# Recognition of a cyanobacterial acetyltransferase by a minibinder

A surface that mixes charged side chains, nonpolar patches and exposed backbone poses a problem of exchange: each polar group that a binder buries gives up water and needs a suitable partner in return. The ribosomal protein N-acetylase from Cyanophyceae, an acetyltransferase, presented such a surface across its helices, strands and loops.

Target sequence: MIVIETPRLILRHLTWNDLDNLAALYADPQVMRFLGSTRTDEDTKQQLDGILDSYKKHGFGLWATIHKADNQFIGRCGLIALEIDDQPEIEIGYALHQRYWGQGLATEAARAIRDYGCLELGYNRLISLVDHDNIASQKVAMKNGLTYEKNITKWDKNLRVYVIYKTDLLTHDSKKAKDEL

The binder had 73 residues, arranged as three helices and a C-terminal tail.

Starting sequence: MTDSEIVEAVIDEVFRQLEEKGKAPEEAIPIVLRPLRKYRNGELTVEEFADIVLELAAIYLSSDGDDDDAVGR

Computed backbone of the complex, before any changes:
Amino acid sequence: MIVIETPRLILRHLTWNDLDNLAALYADPQVMRFLGSTRTDEDTKQQLDGILDSYKKHGFGLWATIHKADNQFIGRCGLIALEIDDQPEIEIGYALHQRYWGQGLATEAARAIRDYGCLELGYNRLISLVDHDNIASQKVAMKNGLTYEKNITKWDKNLRVYVIYKTDLLTHDSKKAKDEL
Amino acid sequence: MTDSEIVEAVIDEVFRQLEEKGKAPEEAIPIVLRPLRKYRNGELTVEEFADIVLELAAIYLSSDGDDDDAVGR
């Protein structure tokens, strides 16, 4: 089931047929540098099961990310329900194979996911959680209009919370924003 | 300098840095807009505003991680 289409990407539901592709992604230590450690096949299977359950519970989750030009599975991107300081949050997440980095694909996916979450699903607030050393991911967030909110400690890591509100997205007219500045 | 003058100087510095790197002036919006709203609402001091905005500008304009080297969760 296709959820989101962008100029270069198709985001679709993961299925169990994607398990090997997802495991290959999580076995790459450069991809997993800011996601803890590489994952075993069993850890990957458990995550996939949780993602499929998220589709049932929330109507969203992490989606298989397909590069149109070569029809390759290149990672997974989507929305994650979680709690931060006992408050429910919805996070934009993305992880792409290193071969596809440097082409603006994460920014393209995250922008489409932002729009989907705010405009299609109607959420008033979306976040990104980014390790303070993860400069590239912080740039992706800011390129998509997310702004720094606060620092937190979670999973024994120092993370930054970047946020976008639907109201800011709806009023994102460059003339109106320039006038406020 | 008044707090208002400090805020304007920080915003001007962001525009200057963007111009130096060949970026469009509207790229200041994601760097400045929300911190500025927080400052105006009393949620940030002028010092906190300046620190946050200048750090965001430095990250945004860094050459590290250009073009989506990123993995966000």

All structures and changes in binding described here were computed, and none was checked by experiment. Each step applied one or two binder mutations to the reference, meaning the best design up to that point.

## The second helix and the tail

Step 1 combined R40Y and G72H. Binder R40, in the second helix, had hydrogen-bonded to the backbone of target E180, while G72 in the tail had paired backbone to backbone with target Y94. The predicted outcome was no real change in binding, and the starting design remained the reference. Y40 found no steady partner, and H72 only grazed target L35, E91 and L129. New packing elsewhere, on target Y148 and E149, may have offset the lost bonds.

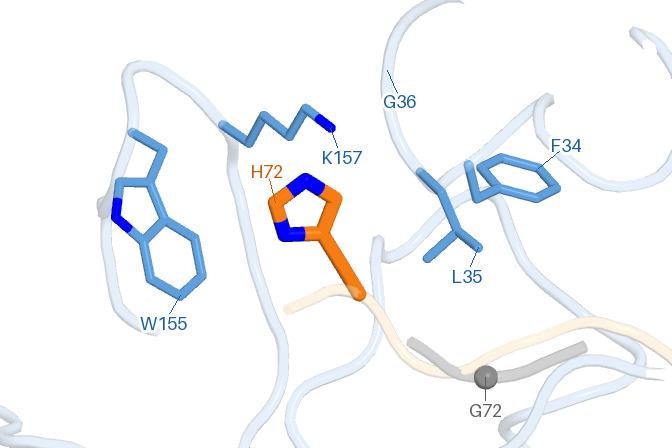
G72H near target F34, L35, G36, W155 and K157, with the old binder laid onto the new pose, the old residue gray, the new one orange and target residues blue. Dashes in these pictures mark polar contacts in a single prediction; a bond that most other predictions lack is treated as absent in the text.

Step 2 made V32L and R37M in the second helix. V32 had rested on target L181, and R37 had formed salt bridges with target D168 and E180. With both mutations, affinity was expected to hold steady, and neither was kept. Neither new side chain held a lasting contact, which suggested that the old interactions contributed little, as is common for exposed salt bridges.

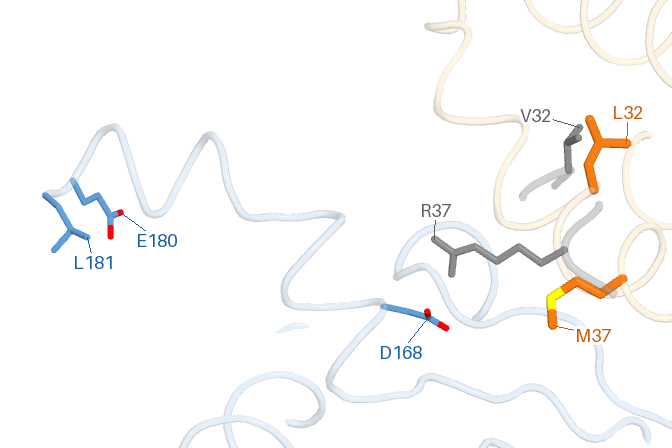
R37M and V32L with target D168, E180 and L181.

Step 3 paired L33R with G72S, replacing a second-helix leucine that lay against target E180 and the glycine bonded to target Y94. The pair made for an essentially unchanged binder in the prediction and was set aside. R33 formed salt bridges with target D168 and E180, while S72 kept the Y94 bond and added one to the backbone of target I92. Binder R37 lost its bridge to E180, however, so one arginine may simply have displaced another.

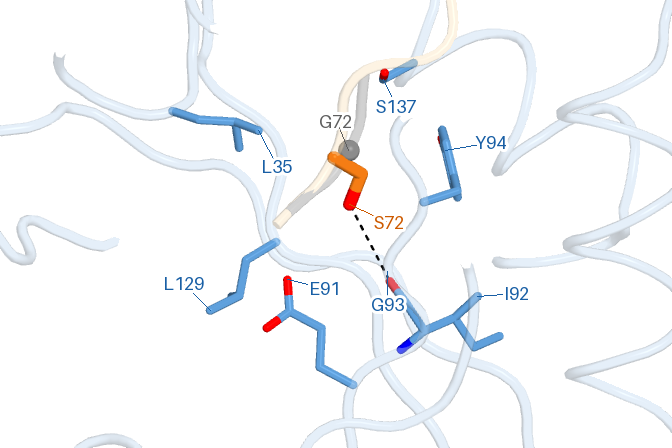
G72S among target L35, E91, I92, G93, Y94, L129 and S137.

Step 4 reversed a tail charge with D69K, where the aspartate had leaned on target W101. The computed outcome was about the same binding, so the reference stood. K69 touched target W101 and A136 and made a backbone hydrogen bond to target S137, but it also lay near target R33. Repulsion between the two positive charges may have cancelled any benefit.

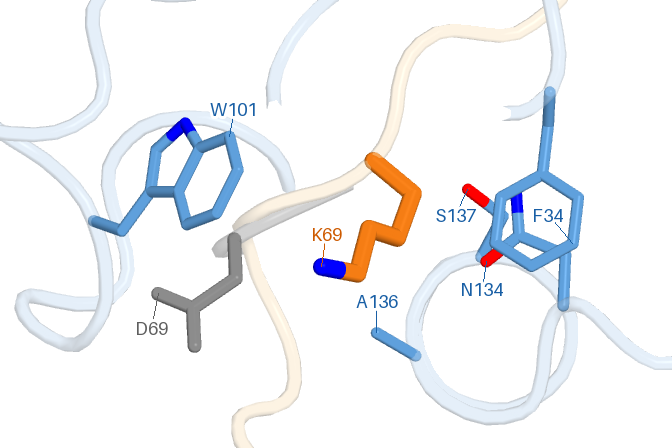
D69K with target F34, W101, N134, A136 and S137, the old binder laid onto the new pose.

## Helix contacts and the tail's middle segment

Step 5 introduced R34M and D69A. Binder R34, in the second helix, had hydrogen-bonded to target T147, touched Y165 and formed a salt bridge with D168; binder D69 had contacted target W101. With these mutations, predicted affinity rose, and the design became the reference. M34 lay against target T147 and Y148, while A69 met target F34 and bonded through its backbone to S137. Uncharged side chains plausibly cost less to remove from water at these sites, although neither mutation could be credited alone.

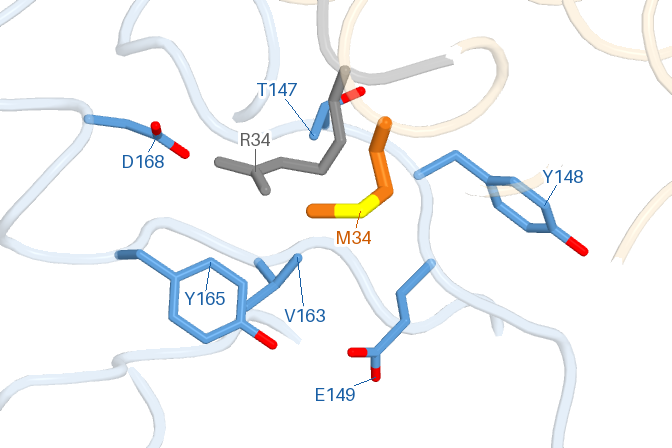
R34M beside target T147, Y148, E149, V163, Y165 and D168.

Step 6 tested V32S at the valine adjoining target L181. In the model it made for a binder of much the same strength, and valine was retained. Serine still reached L181, as binder I11 now did too. Since leucine had also been tolerated in step 2, position 32 appeared undemanding.

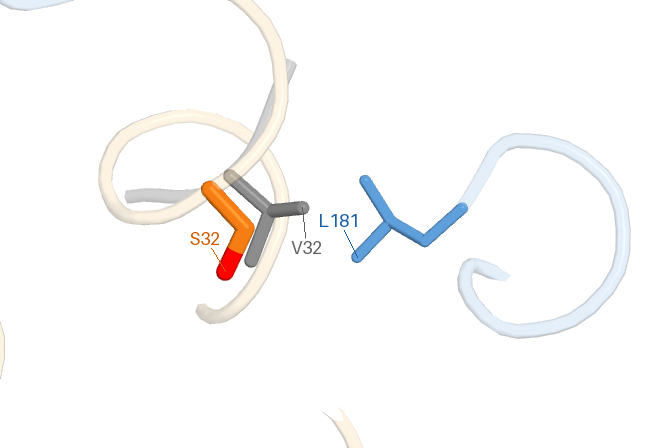
V32S next to target L181.

Step 7 joined Y60M to the reversion A69D. Y60, in the third helix, had covered target M142 and K143, and A69 had engaged target F34 and S137. The predicted outcome was a loss of binding, and both mutations were dropped. M60 kept the tyrosine's partners, whereas D69 returned to target W101 and gave up the alanine's contacts. This agreed with a preference for alanine over aspartate at position 69, but removal of the aromatic ring could also have been responsible.

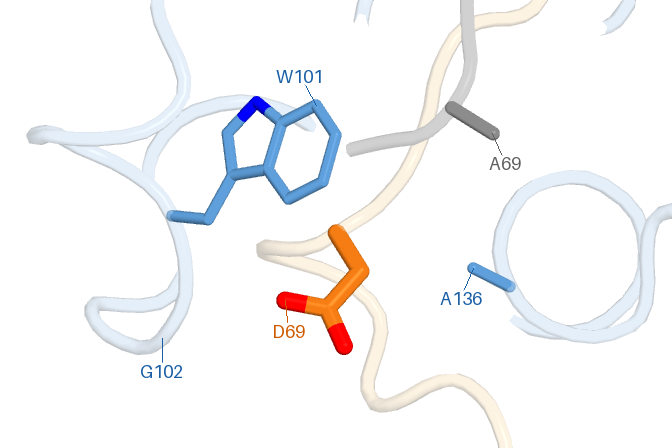
A69D near target W101, G102 and A136, the old binder laid onto the new pose.

Step 8 combined I29L and G72S. I29, in the second helix, had touched target A177, and in this reference the G72 backbone had bonded to target R76 and E91. With this pair, affinity was expected to fall, so the reference stayed. L29 reached target H172, A177 and L181, and S72 exchanged the E91 bond for one to target Y94. Binder D68 and A69 lost their contacts with target A106 and F34, respectively. A shifted tail may have been the cost, though serine had been tolerated in step 3 and could not be blamed alone.

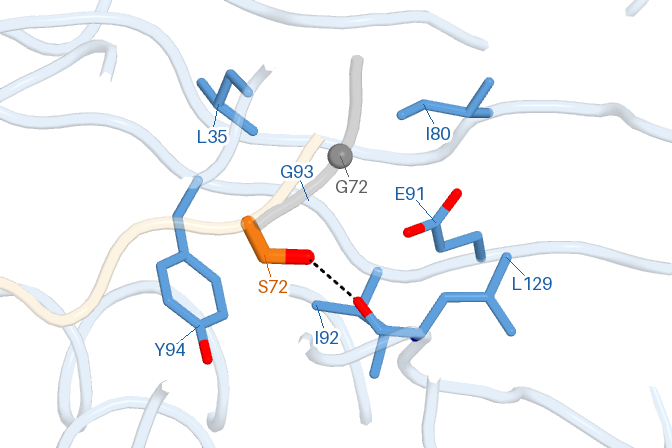
G72S with target L35, I80, E91, I92, G93, Y94 and L129.

## The face toward the target's C-terminal region

Step 9 made F15Y in the first helix, where the phenyl ring had nestled against target A177, K178 and L181. This made for a binder of unchanged predicted strength and was not adopted. Y15 only brushed K178 and L181, but the second helix regained contacts with target E180, which may have compensated.

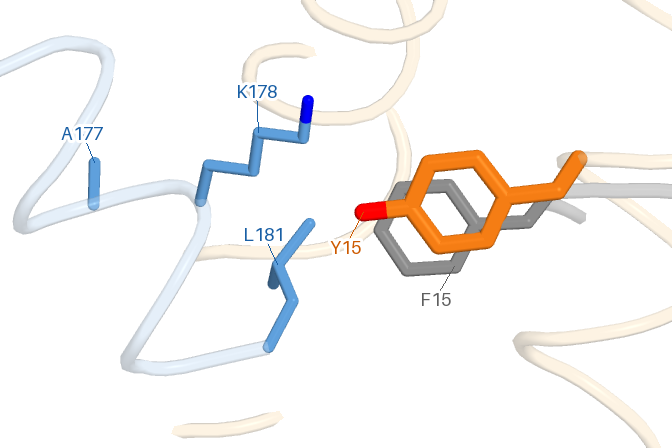
F15Y alongside target A177, K178 and L181.

Step 10 placed P30K and L33R in the second helix. P30 had touched target M142 and G145 and bonded through its backbone to T147, while L33 had met target L181. The computed outcome was a gain in binding, and both mutations entered the reference. K30 lay along target T147, R33 sat near the like-charged target K176, and binder I59 gained contact with target K139. These contacts did not readily explain the gain. Replacing proline may have eased the helix geometry, but that change was never tested alone.

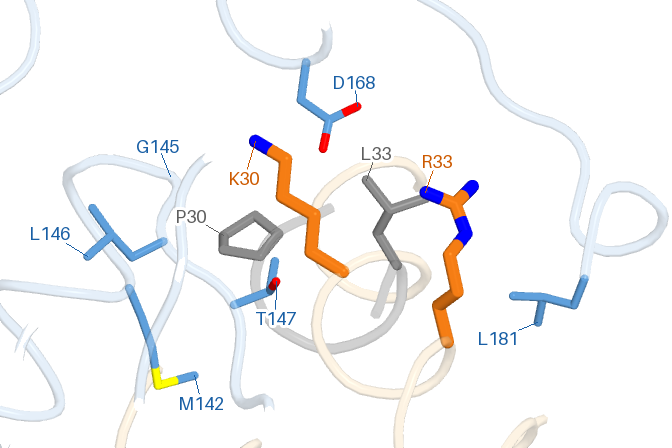
P30K and L33R with target M142, G145, L146, T147, D168 and L181.

Step 11 introduced I11E at a first-helix residue that had only skimmed target K178 and L181. With glutamate there, modelled affinity fell, and isoleucine stayed. E11 had no steady target contact, and target K178 lost both its salt bridge to binder D12 and its packing with binder F15. The isoleucine probably helped to position those neighbours.

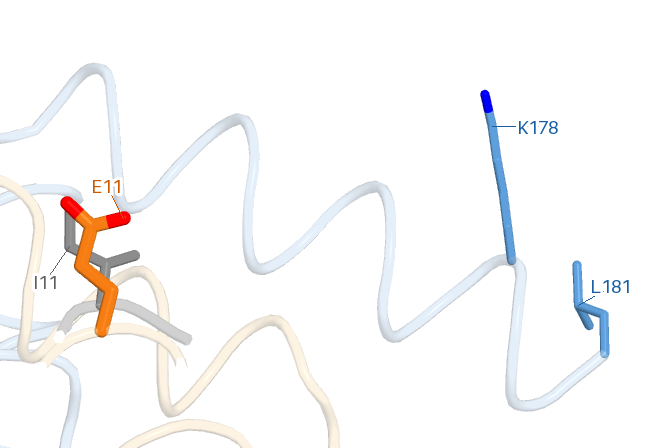
I11E near target K178 and L181.

## The third helix and the adjoining tail

Step 12 combined E55L and A70I. E55, in the third helix, had formed a salt bridge with target R160. A70, in the tail, had fitted against target L35 and A95, its backbone bonded to N134. The pair made for a far worse binder in the prediction and was discarded. L55 scarcely reached R160, I70 made only glancing contacts, and neighbouring A69 lost its hold on target F34 and S137. The broken ion pair, a tail displaced by extra bulk, or both could account for the large drop.

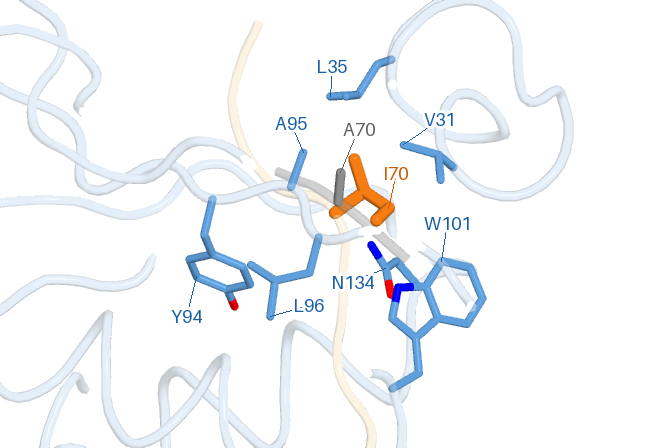
A70I among target V31, L35, Y94, A95, L96, W101 and N134.

Step 13 tested Y60E alone, replacing the ring that lay over target M142 and K143. The predicted outcome was weaker binding, so tyrosine was kept. E60 made only a backbone hydrogen bond to target K139, although binder D64 gained a salt bridge with target K143. The methionine and the hydrocarbon stem of the lysine apparently suited a nonpolar cover better than a carboxylate.

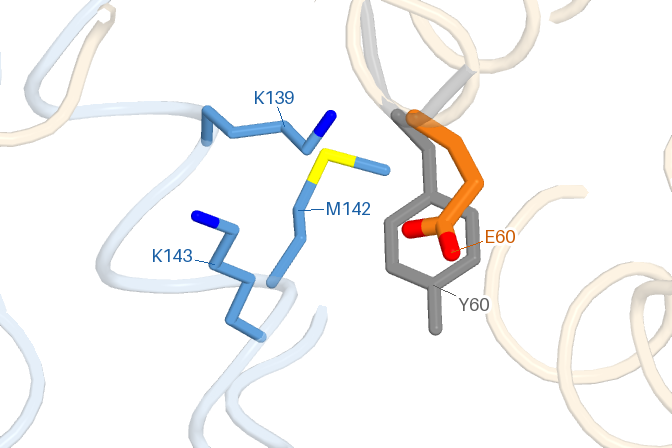
Y60E with target K139, M142 and K143.

Step 14 made D68K at a tail residue resting on target W101. With the charge reversed, affinity was expected to hold steady, and the reference was unchanged. K68 rested on the same ring, while the backbone bond to target S137 passed from binder A69 to A70. The contact with W101 seemed indifferent to the sign of the charge.

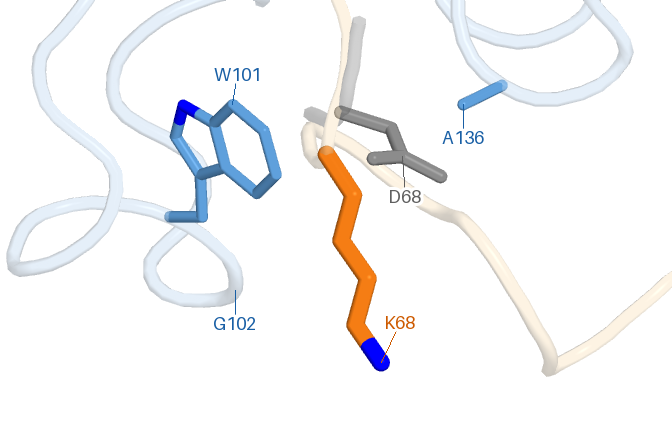
D68K beside target W101, G102 and A136.

Step 15 made I52L in the third helix, where isoleucine had packed against target Y148. This made for a better binder in the model, and it became the reference. L52 touched the same tyrosine, and no other contact changed to explain the gain. Leucine may have fitted the ring more closely or favored the helix more than its β-branched isomer did.

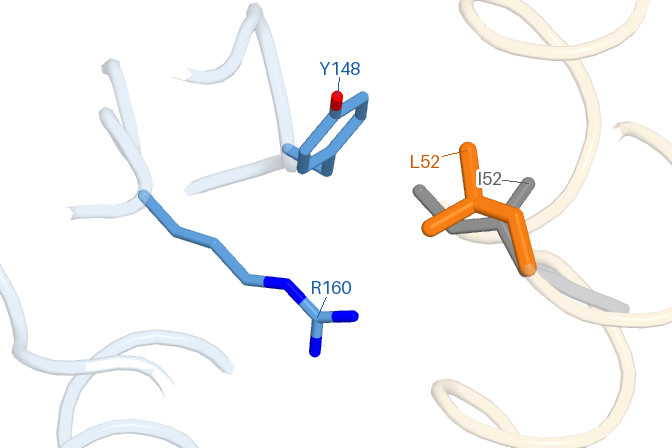
I52L with target Y148 and R160.

Step 16 combined E26R and L52Y. E26, in the second helix, had lightly touched target D173, and L52 had rested on target Y148. The computed outcome was a large loss of binding, and neither mutation was kept. R26 remained marginal, while Y52 still met Y148 and added a hydrogen bond to target N151. Binder K38 lost its bond to the backbone of target E149. The larger ring may have disturbed the seating of the helices, though the charge reversal could also have contributed.

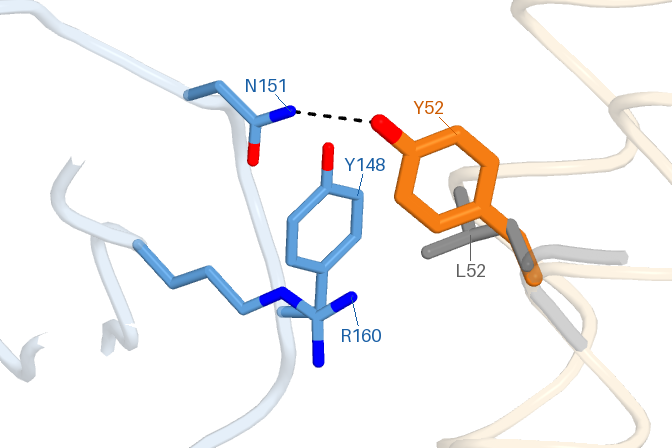
L52Y with target Y148, N151 and R160.

## The interface as a whole

The best design was the reference from step 15, carrying P30K, L33R, R34M, I52L and D69A. It was predicted to bind far better than the starting design, and its interface was modelled with confidence.

Final sequence: MTDSEIVEAVIDEVFRQLEEKGKAPEEAIKIVRMPLRKYRNGELTVEEFADLVLELAAIYLSSDGDDDAAVGR

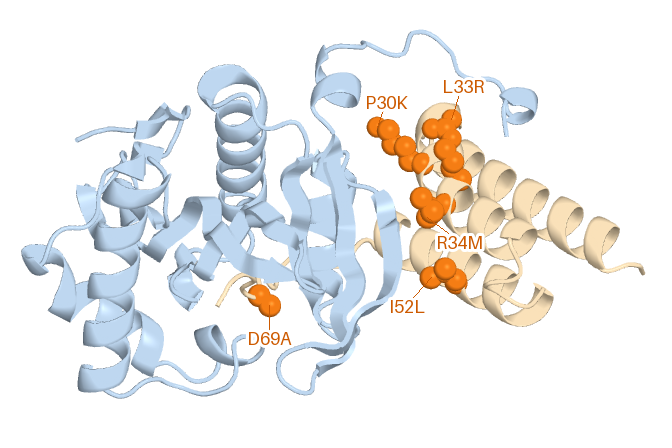
The whole final complex, with the target pale blue, the binder pale orange and the side chains that differ from the start as orange spheres.

The predictions favored nonpolar packing along the binder's third helix: leucine at position 52 against target Y148, and tyrosine at 60 over target M142 and K143. Binder L56 and I59 completed that face, though neither was varied, and E55 paired with target R160. In the second helix, K30, R33 and M34 were favored within paired mutations, with K30 and M34 lying along target T147 and E149. Binder F15, I29, V32 and L36 gathered around target L181, and a nonpolar residue at 11 appeared to support the first helix's contacts.

In the tail, the favored design had alanines at 69 and 70 and glycine at 72, whose backbones bonded to target S137, N134 and R76, while binder V71 paired with target Y94. The predictions argued against glutamate at 11 or 60. Less certainly, because the mutations came in pairs, they also argued against tyrosine at 52, arginine at 26, aspartate at 69, extra bulk at 70 and loss of the acid at 55. Adding a hydrogen bond or salt bridge was not enough by itself to improve predicted binding.